The target is the flagellar secretion chaperone FliS from Actinomycetota: MSSPHLRDRYLQDSINTASPAKLLLMLYDRLILDLMQGEEAMRAEERELAHDKITHAQEIVMELRISLDVEAWSGAPGLANLYGYLLTELIGANIARDPQRVAVCRGLIEPLRDSWREAAAAAVGE

The starting design is a 72-residue minibinder: MSEKEKEIAKKMIEKSKEIAELMRKLMEVAAAPDLDSPEGRKRARELEEQLIDAFKEFDELPEEAKKVRAAQ

Computed backbone of the complex, before any changes:
């Protein structure tokens, strides 16, 4: 039931490199950058650029969701649901050209990125 | 976004911050040397329960926002 390697189960299974925590953080950072640039493009009415950035963000969220082992830890199903909400909301925000909905999506992700970053910095125990 | 949608969005972001903090604490407990002790296992279980509850509470907010958006 309980496991001392919650981060390792999620991170190790997503990428086969030597530093799974760093690769997860890179995905989160790319996602946040896409959302910021997509929001900016929407506000500037640059439709093609906004579409490209939001679509790329969706691809990253799909990768995060597919890579998540929902049986690996007790919070994984909830996180998978949050990723599902992001996918649906980004599709709707892109169609509606609503930069505020994109900003909300970024606001949901930033605390999670900060949590992973802090955990990666403190990953001295294992 | 309407003002009601913005209010719900603020609640979603606040809940996401709570979830992130619970995840951070759980990862810290999971790395602790006393995880296999009864006290360590109890703390891990309590954090897991809090995290599950926080996600359940979060899941209610998108449905509320959807209803507000549909009703305009």
């Amino acid at each position: 039931m309980s496991s001392p390697h919650l981060r390792d189960r999620y991170l190790q299974d997503s990428i086969n490199t030597a530093s799974p925590a760093k690769l997860l953080l890179m995905l989160y950072d790319r996602l946040i950058l896409d959302l910021m640039q997509g929001e900016e493009a929407m506000r500037a009415e640059e439709r093609e650029l906004a579409h490209d950035k939001i679509t790329h963000a969706q691809e990253i969220v799909m990768e995060l969701r597919i890579s998540l082992d929902v049986e690996a830890w007790s919070g994984a199903p909830g996180l998978a649901n949050l990723y599902g909400y992001l996918l649906t909301e980004l599709i709707g925000a892109n169609i509606a050209r609503d930069p505020q909905r994109v900003a909300v999506c970024r606001g949901l992700i930033e605390p999670l990125r900060d949590s992973w970053r802090e955990a990666a910095a403190a990953a001295v125990g294992e | 976004m309407s003002e009601k949608e913005k209010e719900i969005a603020k609640k979603m972001i606040e809940k996401s911050k709570e979830i992130a903090e619970l995840m951070r604490k759980l990862m810290e407990v999971a790395a602790a040397p006393d995880l296999d002790s009864p006290e360590g296992r109890k703390r891990a279980r309590e954090l897991e329960e809090q995290l599950i509850d926080a996600f359940k509470e979060f899941d209610e907010l998108p449905e509320e926002a959807k209803k507000v958006r549909a009703a305009q």

The site is mostly helical. Binder helix 1 runs mainly along the target's V104 to A119, while helix 2 lies across the target's W73 and S74 loop and the helical stretch from G75 to E89. Nothing here is measured in a lab: every structure and effect is a computed prediction. Each variant is compared with the parent sequence, the best design so far.

## Variant 1: M1F

Q: Is the M1F variant predicted to be a stronger or weaker binder than the parent sequence?

A: Weaker. In the binder's N-terminal loop, M1 rests against target Q100, R101 and V104. F1 finds no lasting contact, although binder R69 now meets target R101. A flexible chain may fit here better than a rigid ring. M1 stays.

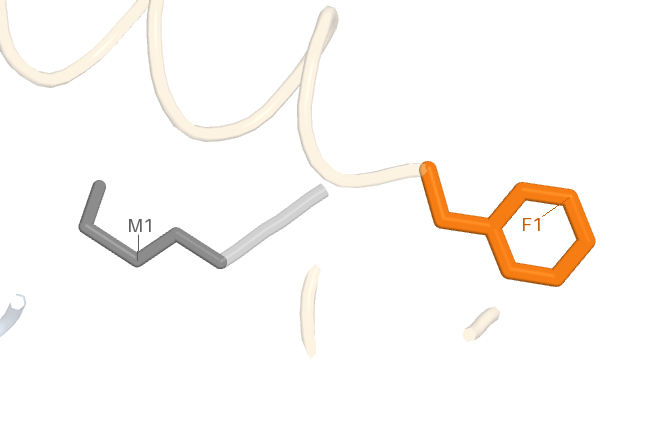
M1F, with the old binder laid onto the new pose, shows the old side chain in gray and the new in orange; target residues, blue elsewhere, are too distant to draw. These views use one predicted model apiece and draw its polar contacts as dashes; the description keeps to bonds found in a majority of the models.

## Variant 2: L51I

Q: Is L51I likely to strengthen binding?

A: Yes, likely. On helix 2, L51 touches target W73 and G75. I51 keeps only W73, but binder L26 now reaches that tryptophan too. Moving the side chain's branch may let both helices close around the ring. L51I joins the parent sequence.

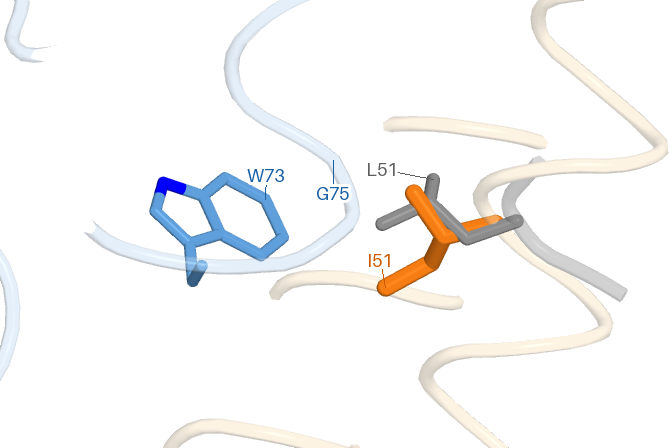
L51I beside target W73 and G75.

## Variant 3: R24K

Q: Does R24K render the binder less effective at binding the target?

A: No, it is predicted to be about equally effective. This helix 1 position keeps its salt bridge to target E118, while a backbone hydrogen bond to target S115 gives way to simple packing. Either positive side chain seems adequate, and R24 is retained.

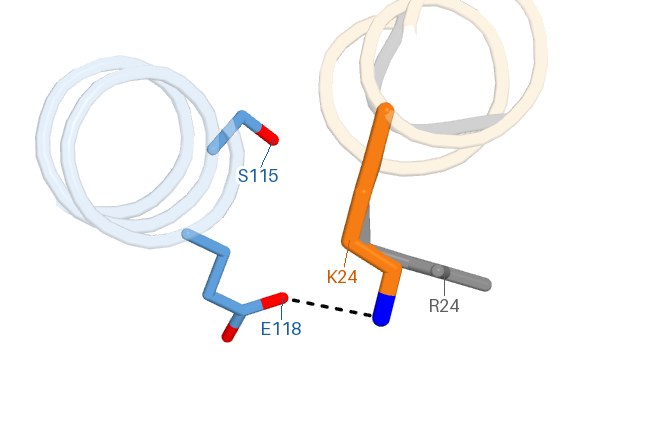
R24K with target S115 and E118.

## Variant 4: M1K/F58I

Q: In predicted binding, is M1K/F58I an improvement or a regression?

A: A large regression, with no reliable placement on the target. In the parent sequence, M1 covers target Q100, R101 and V104, and F58 on helix 2 meets target L82 and L108. Lysine may be repelled by R101, and isoleucine may leave a gap between the leucines, but their effects cannot be separated. Neither is kept.

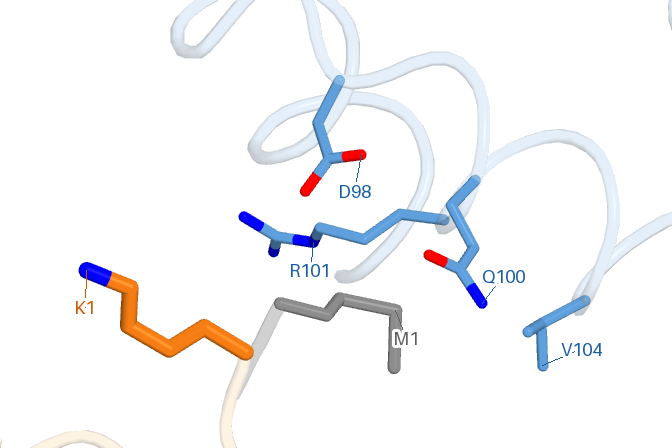
M1K, laid onto the earlier pose, near target D98, Q100, R101 and V104.

## Variant 5: D59N

Q: Is the D59N variant a stronger binder than the parent sequence?

A: No, it is modelled as weaker. D59 on helix 2 hydrogen bonds to target N81, whereas N59 only grazes it. The neutral amide is plausibly a poorer acceptor than the charged carboxylate. The variant is set aside.

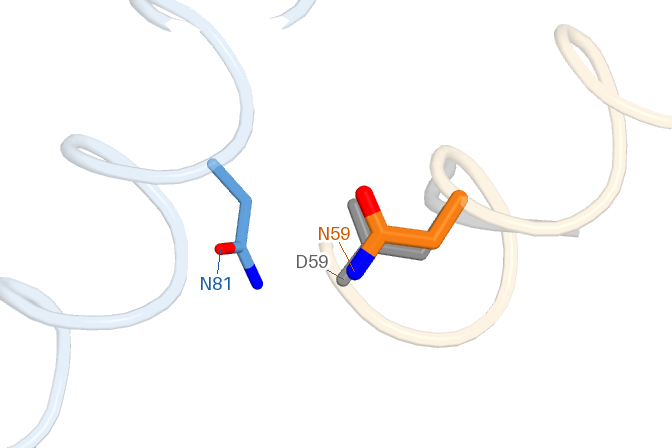
D59N next to target N81.

## Variant 6: M12Y/R24K/F55Y

Q: In what direction, if any, would M12Y/R24K/F55Y move binding?

A: Sharply downward in the prediction, which gives no trustworthy complex. Beforehand, M12 on helix 1 leans on target Y85, R24 pairs with target E118, and F55 on helix 2 lies over target G75, G78 and L79. R24K alone is neutral, so suspicion falls on the tyrosines, whose bulk or hydroxyls may be hard to accommodate. All three edits are dropped.

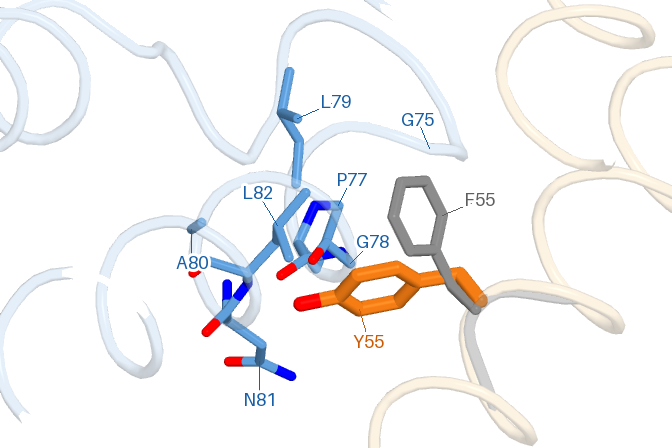
F55Y, laid onto the earlier pose, among target residues including G75, G78, L79 and L82.

## Variant 7: K6T/I13R

Q: Is K6T/I13R expected to make a stronger or weaker binder?

A: Much weaker. On helix 1, T6 loses the faint contact K6 has with target Q100. I13 sits snugly on target G107, while R13 merely brushes G107 and L108. A long, charged side chain probably suits this nonpolar patch poorly, though neither edit is tested alone. Both are discarded.

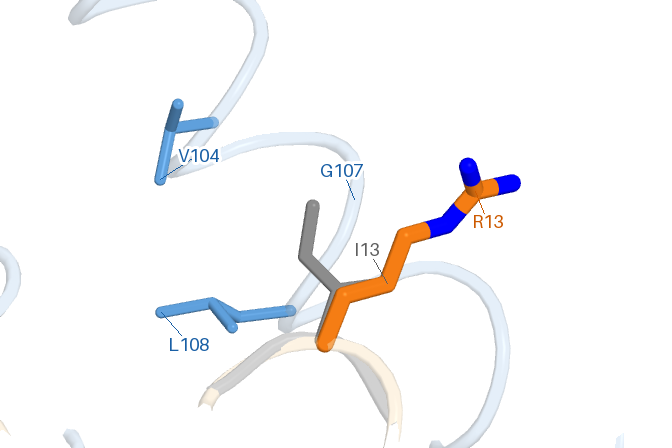
I13R by target V104, G107 and L108.

## Variant 8: A9V/F55Y

Q: Is A9V/F55Y likely to strengthen binding?

A: No, it probably weakens it greatly, and the binder's position becomes uncertain. A9 on helix 1 faces target V104, where valine could crowd. F55Y again appears in a steep loss, hinting that a hydroxyl is unwelcome over target G75, G78 and L79, without proving it. The parent sequence stands.

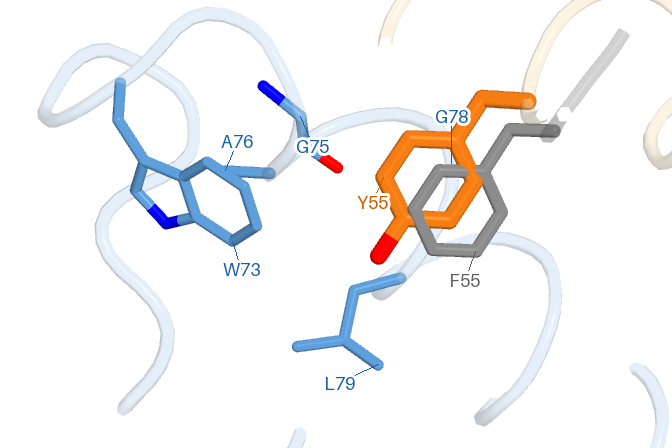
F55Y with target W73, G75, A76, G78 and L79.

## Variant 9: A20D/F55T

Q: Does A20D/F55T make the binder less effective?

A: Yes, far less by prediction, and no dependable arrangement emerges. A20 on helix 1 tucks against target P111 and L112, with a backbone hydrogen bond to S115. Aspartate would probably bury a charge there, while threonine removes the ring covering the target's glycines. Either could be costly, and neither is adopted.

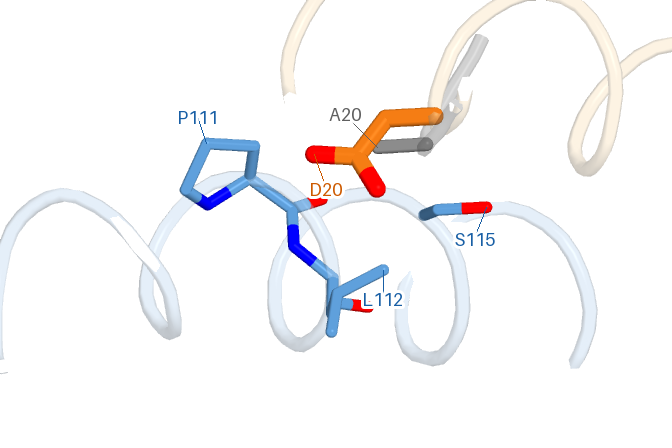
A20D, laid onto the earlier pose, against target P111, L112 and S115.

## Variant 10: I52Y

Q: For binding, is I52Y an improvement or a regression over the parent sequence?

A: A predicted regression. I52 on helix 2 presses on S74 in the target's loop, which Y52 hardly reaches. Binder E48 gains a backbone hydrogen bond to that serine, apparently too little to offset an ill-fitting ring. I52 remains.

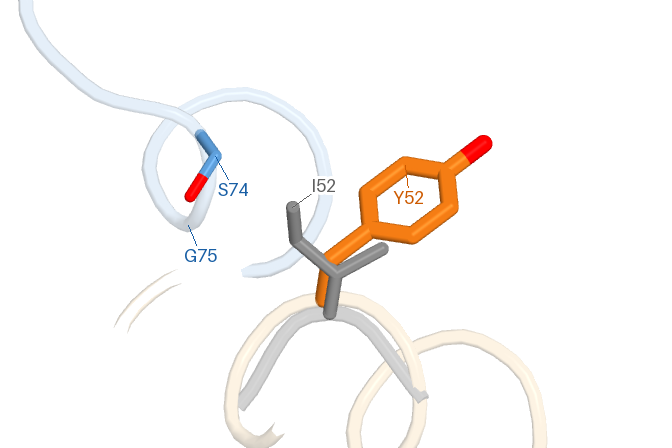
I52Y near target S74 and G75.

## Variant 11: A9Q/S16N

Q: Does A9Q/S16N give a stronger binder than the parent sequence?

A: No, a much weaker one is predicted. Both helix 1 positions keep their partners: Q9 meets target V104, and N16 still touches target L108 and hydrogen bonds to its backbone. Binder M1 loses target V104. The larger amides may crowd the interface, but the contacts do not explain so large a drop. Neither edit is kept.

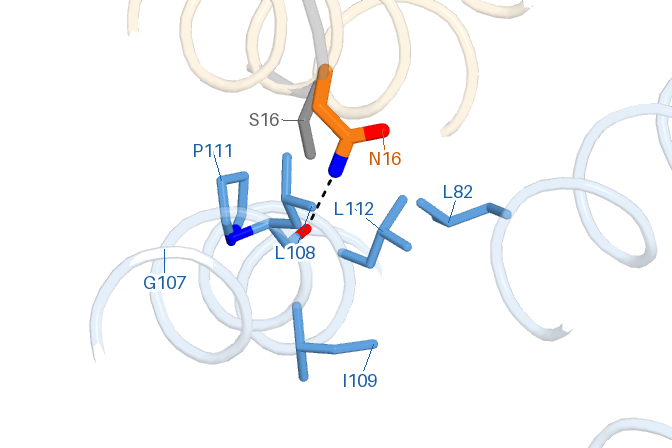
S16N amid target residues including L82, L108, P111 and L112.

## Variant 12: F55I

Q: Which way, if at all, would F55I move predicted binding?

A: Far downward, leaving no credible docking. This time position 55 is isolated. Target G75 and G78 lack side chains, so they offer a flat bed beside L79 that a phenyl ring can cover and a shorter, branched isoleucine presumably cannot. F55 stays.

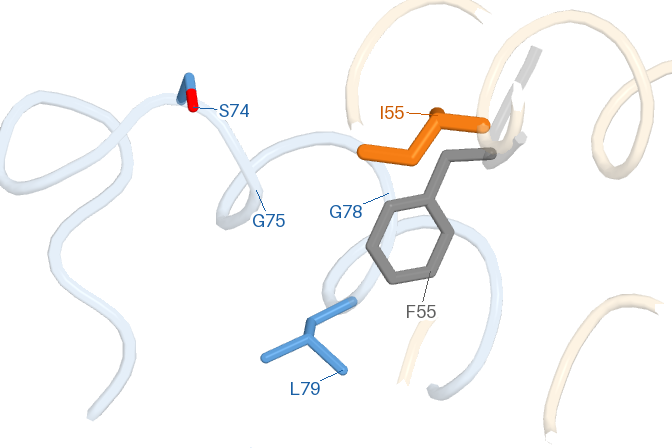
F55I over target S74, G75, G78 and L79.

## Variant 13: A9S/D59N/P62A

Q: Is the A9S/D59N/P62A variant a stronger or weaker binder?

A: Stronger, as computed. S9 keeps contact with target V104, A62 on helix 2 keeps target Y85, and N59 again loses the hydrogen bond to target N81. Elsewhere, binder I13 gains target L108 and binder F55 gains target L82.

Since D59N alone is unfavorable, the benefit probably involves A9S, P62A or both. Replacing proline may relax helix 2 and let the binder settle closer. All three edits enter the parent sequence.

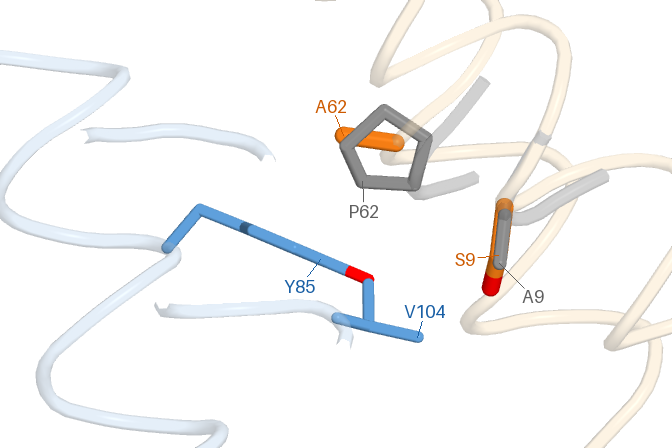
A9S and P62A with target V104 and Y85.

## Variant 14: E21D

Q: Is E21D likely to strengthen binding?

A: No, it is probably neutral. Neither residue at this helix 1 position engages the target consistently, and the charge is unchanged, so a shorter side chain seems to matter little. E21 is retained.

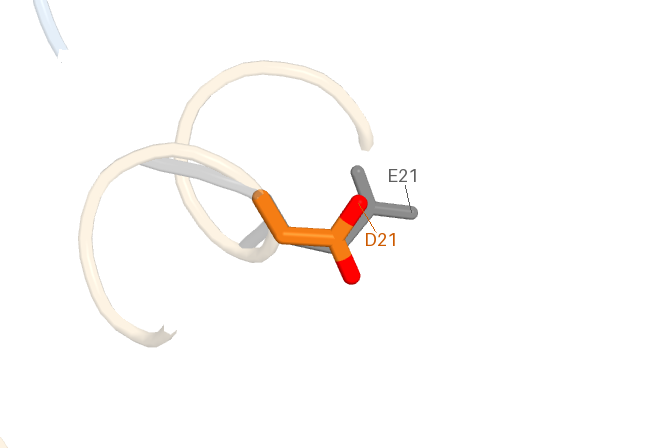
E21D, with no target residue near enough to draw.

## Variant 15: S9L/A20M/A30W

Q: Does S9L/A20M/A30W leave the binder less effective?

A: Yes, it is predicted to be far less effective, and cannot be placed with confidence. All three edits enlarge helix 1 residues. S9 already abuts target V104 and A20 abuts target P111 and L112, while A30 only skims target Y10. Overcrowding is plausible, though no single edit can be blamed. None is carried forward.

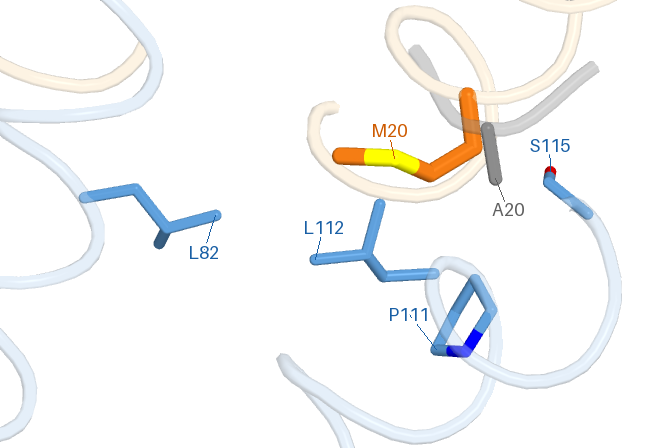
A20M near target L82, P111, L112 and S115.

## Variant 16: K17M/R24A/I51V

Q: In modelled binding, is K17M/R24A/I51V an improvement or a regression?

A: A large regression. M17 on helix 1 still meets target P111, and V51 still meets target W73. However, A24 gives up the salt bridge to target E118 and the hydrogen bond to S115, and binder I13 slips off target L108. Losing the charge pair is a reasonable suspect, but the other edits may contribute. The parent sequence is unchanged.

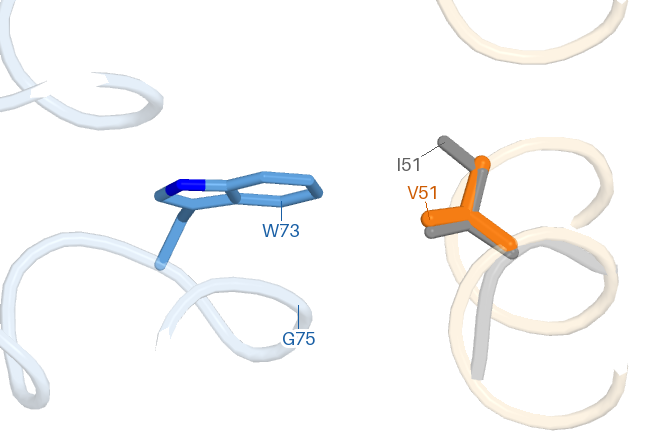
I51V beside target W73 and G75.

## Variant 17: S16M/M23I

Q: Is the S16M/M23I variant a stronger binder than the parent sequence?

A: Yes, it is predicted to be stronger. On helix 1, S16 touches target L108 and hydrogen bonds to its backbone. M16 trades that bond for a reach across target L82, L108 and L112. I23 preserves M23's contacts with target W73 and W116, while binder F55 loses target L82. Filling the leucine-lined hollow may explain the gain, although M23I could share the credit. Both edits are kept.

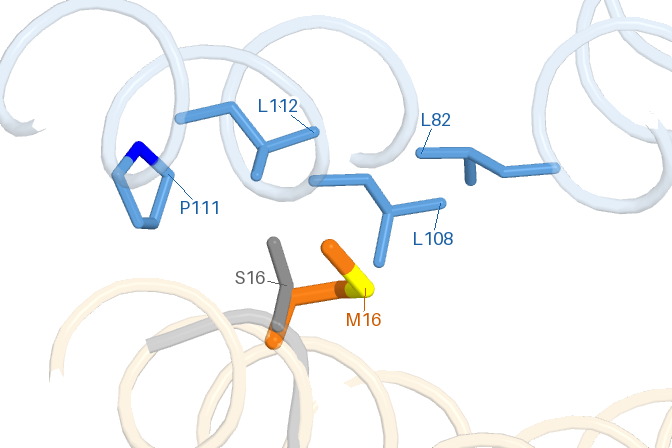
S16M among target L82, L108, P111 and L112.

## What the target wants

The best design carries A9S/S16M/M23I/L51I/D59N/P62A: MSEKEKEISKKMIEKMKEIAELIRKLMEVAAAPDLDSPEGRKRARELEEQIIDAFKEFNELAEEAKKVRAAQ

Its interface is modelled with confidence, and its predicted binding is far better than the starting design's.

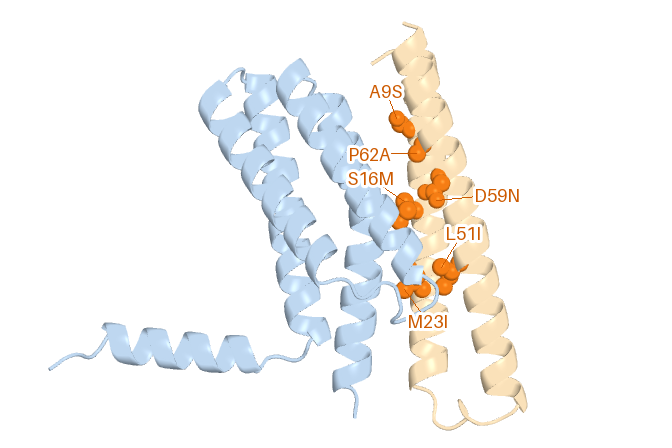
The whole final complex, with the target pale blue, the binder pale orange and side chains that differ from the start as orange spheres.

The predictions favor a closely fitted nonpolar core. The clearest preference is phenylalanine at binder position 55, over target G75, G78 and L79. Binder M16 and F58 cover the target's leucines, I13 lies along target V104 to L108, and binder I23, L26 and I51 surround target W73.

Around that core, they favor flexible methionine at binder position 1, isoleucine over tyrosine at 52, and apparently a positive side chain at 24, facing target E118. Small residues seem best at 9 and 20, and alanine is accommodated at 62, though this evidence comes from combined edits. At 59, the only isolated comparison favors aspartate, even though the best design carries asparagine.

The predictions argue against replacing binder F55 or putting aromatic rings at 1 and 52. More tentatively, they discourage bulk at 9 and 20, and charge at 13 or 20, where the binder faces nonpolar target surface.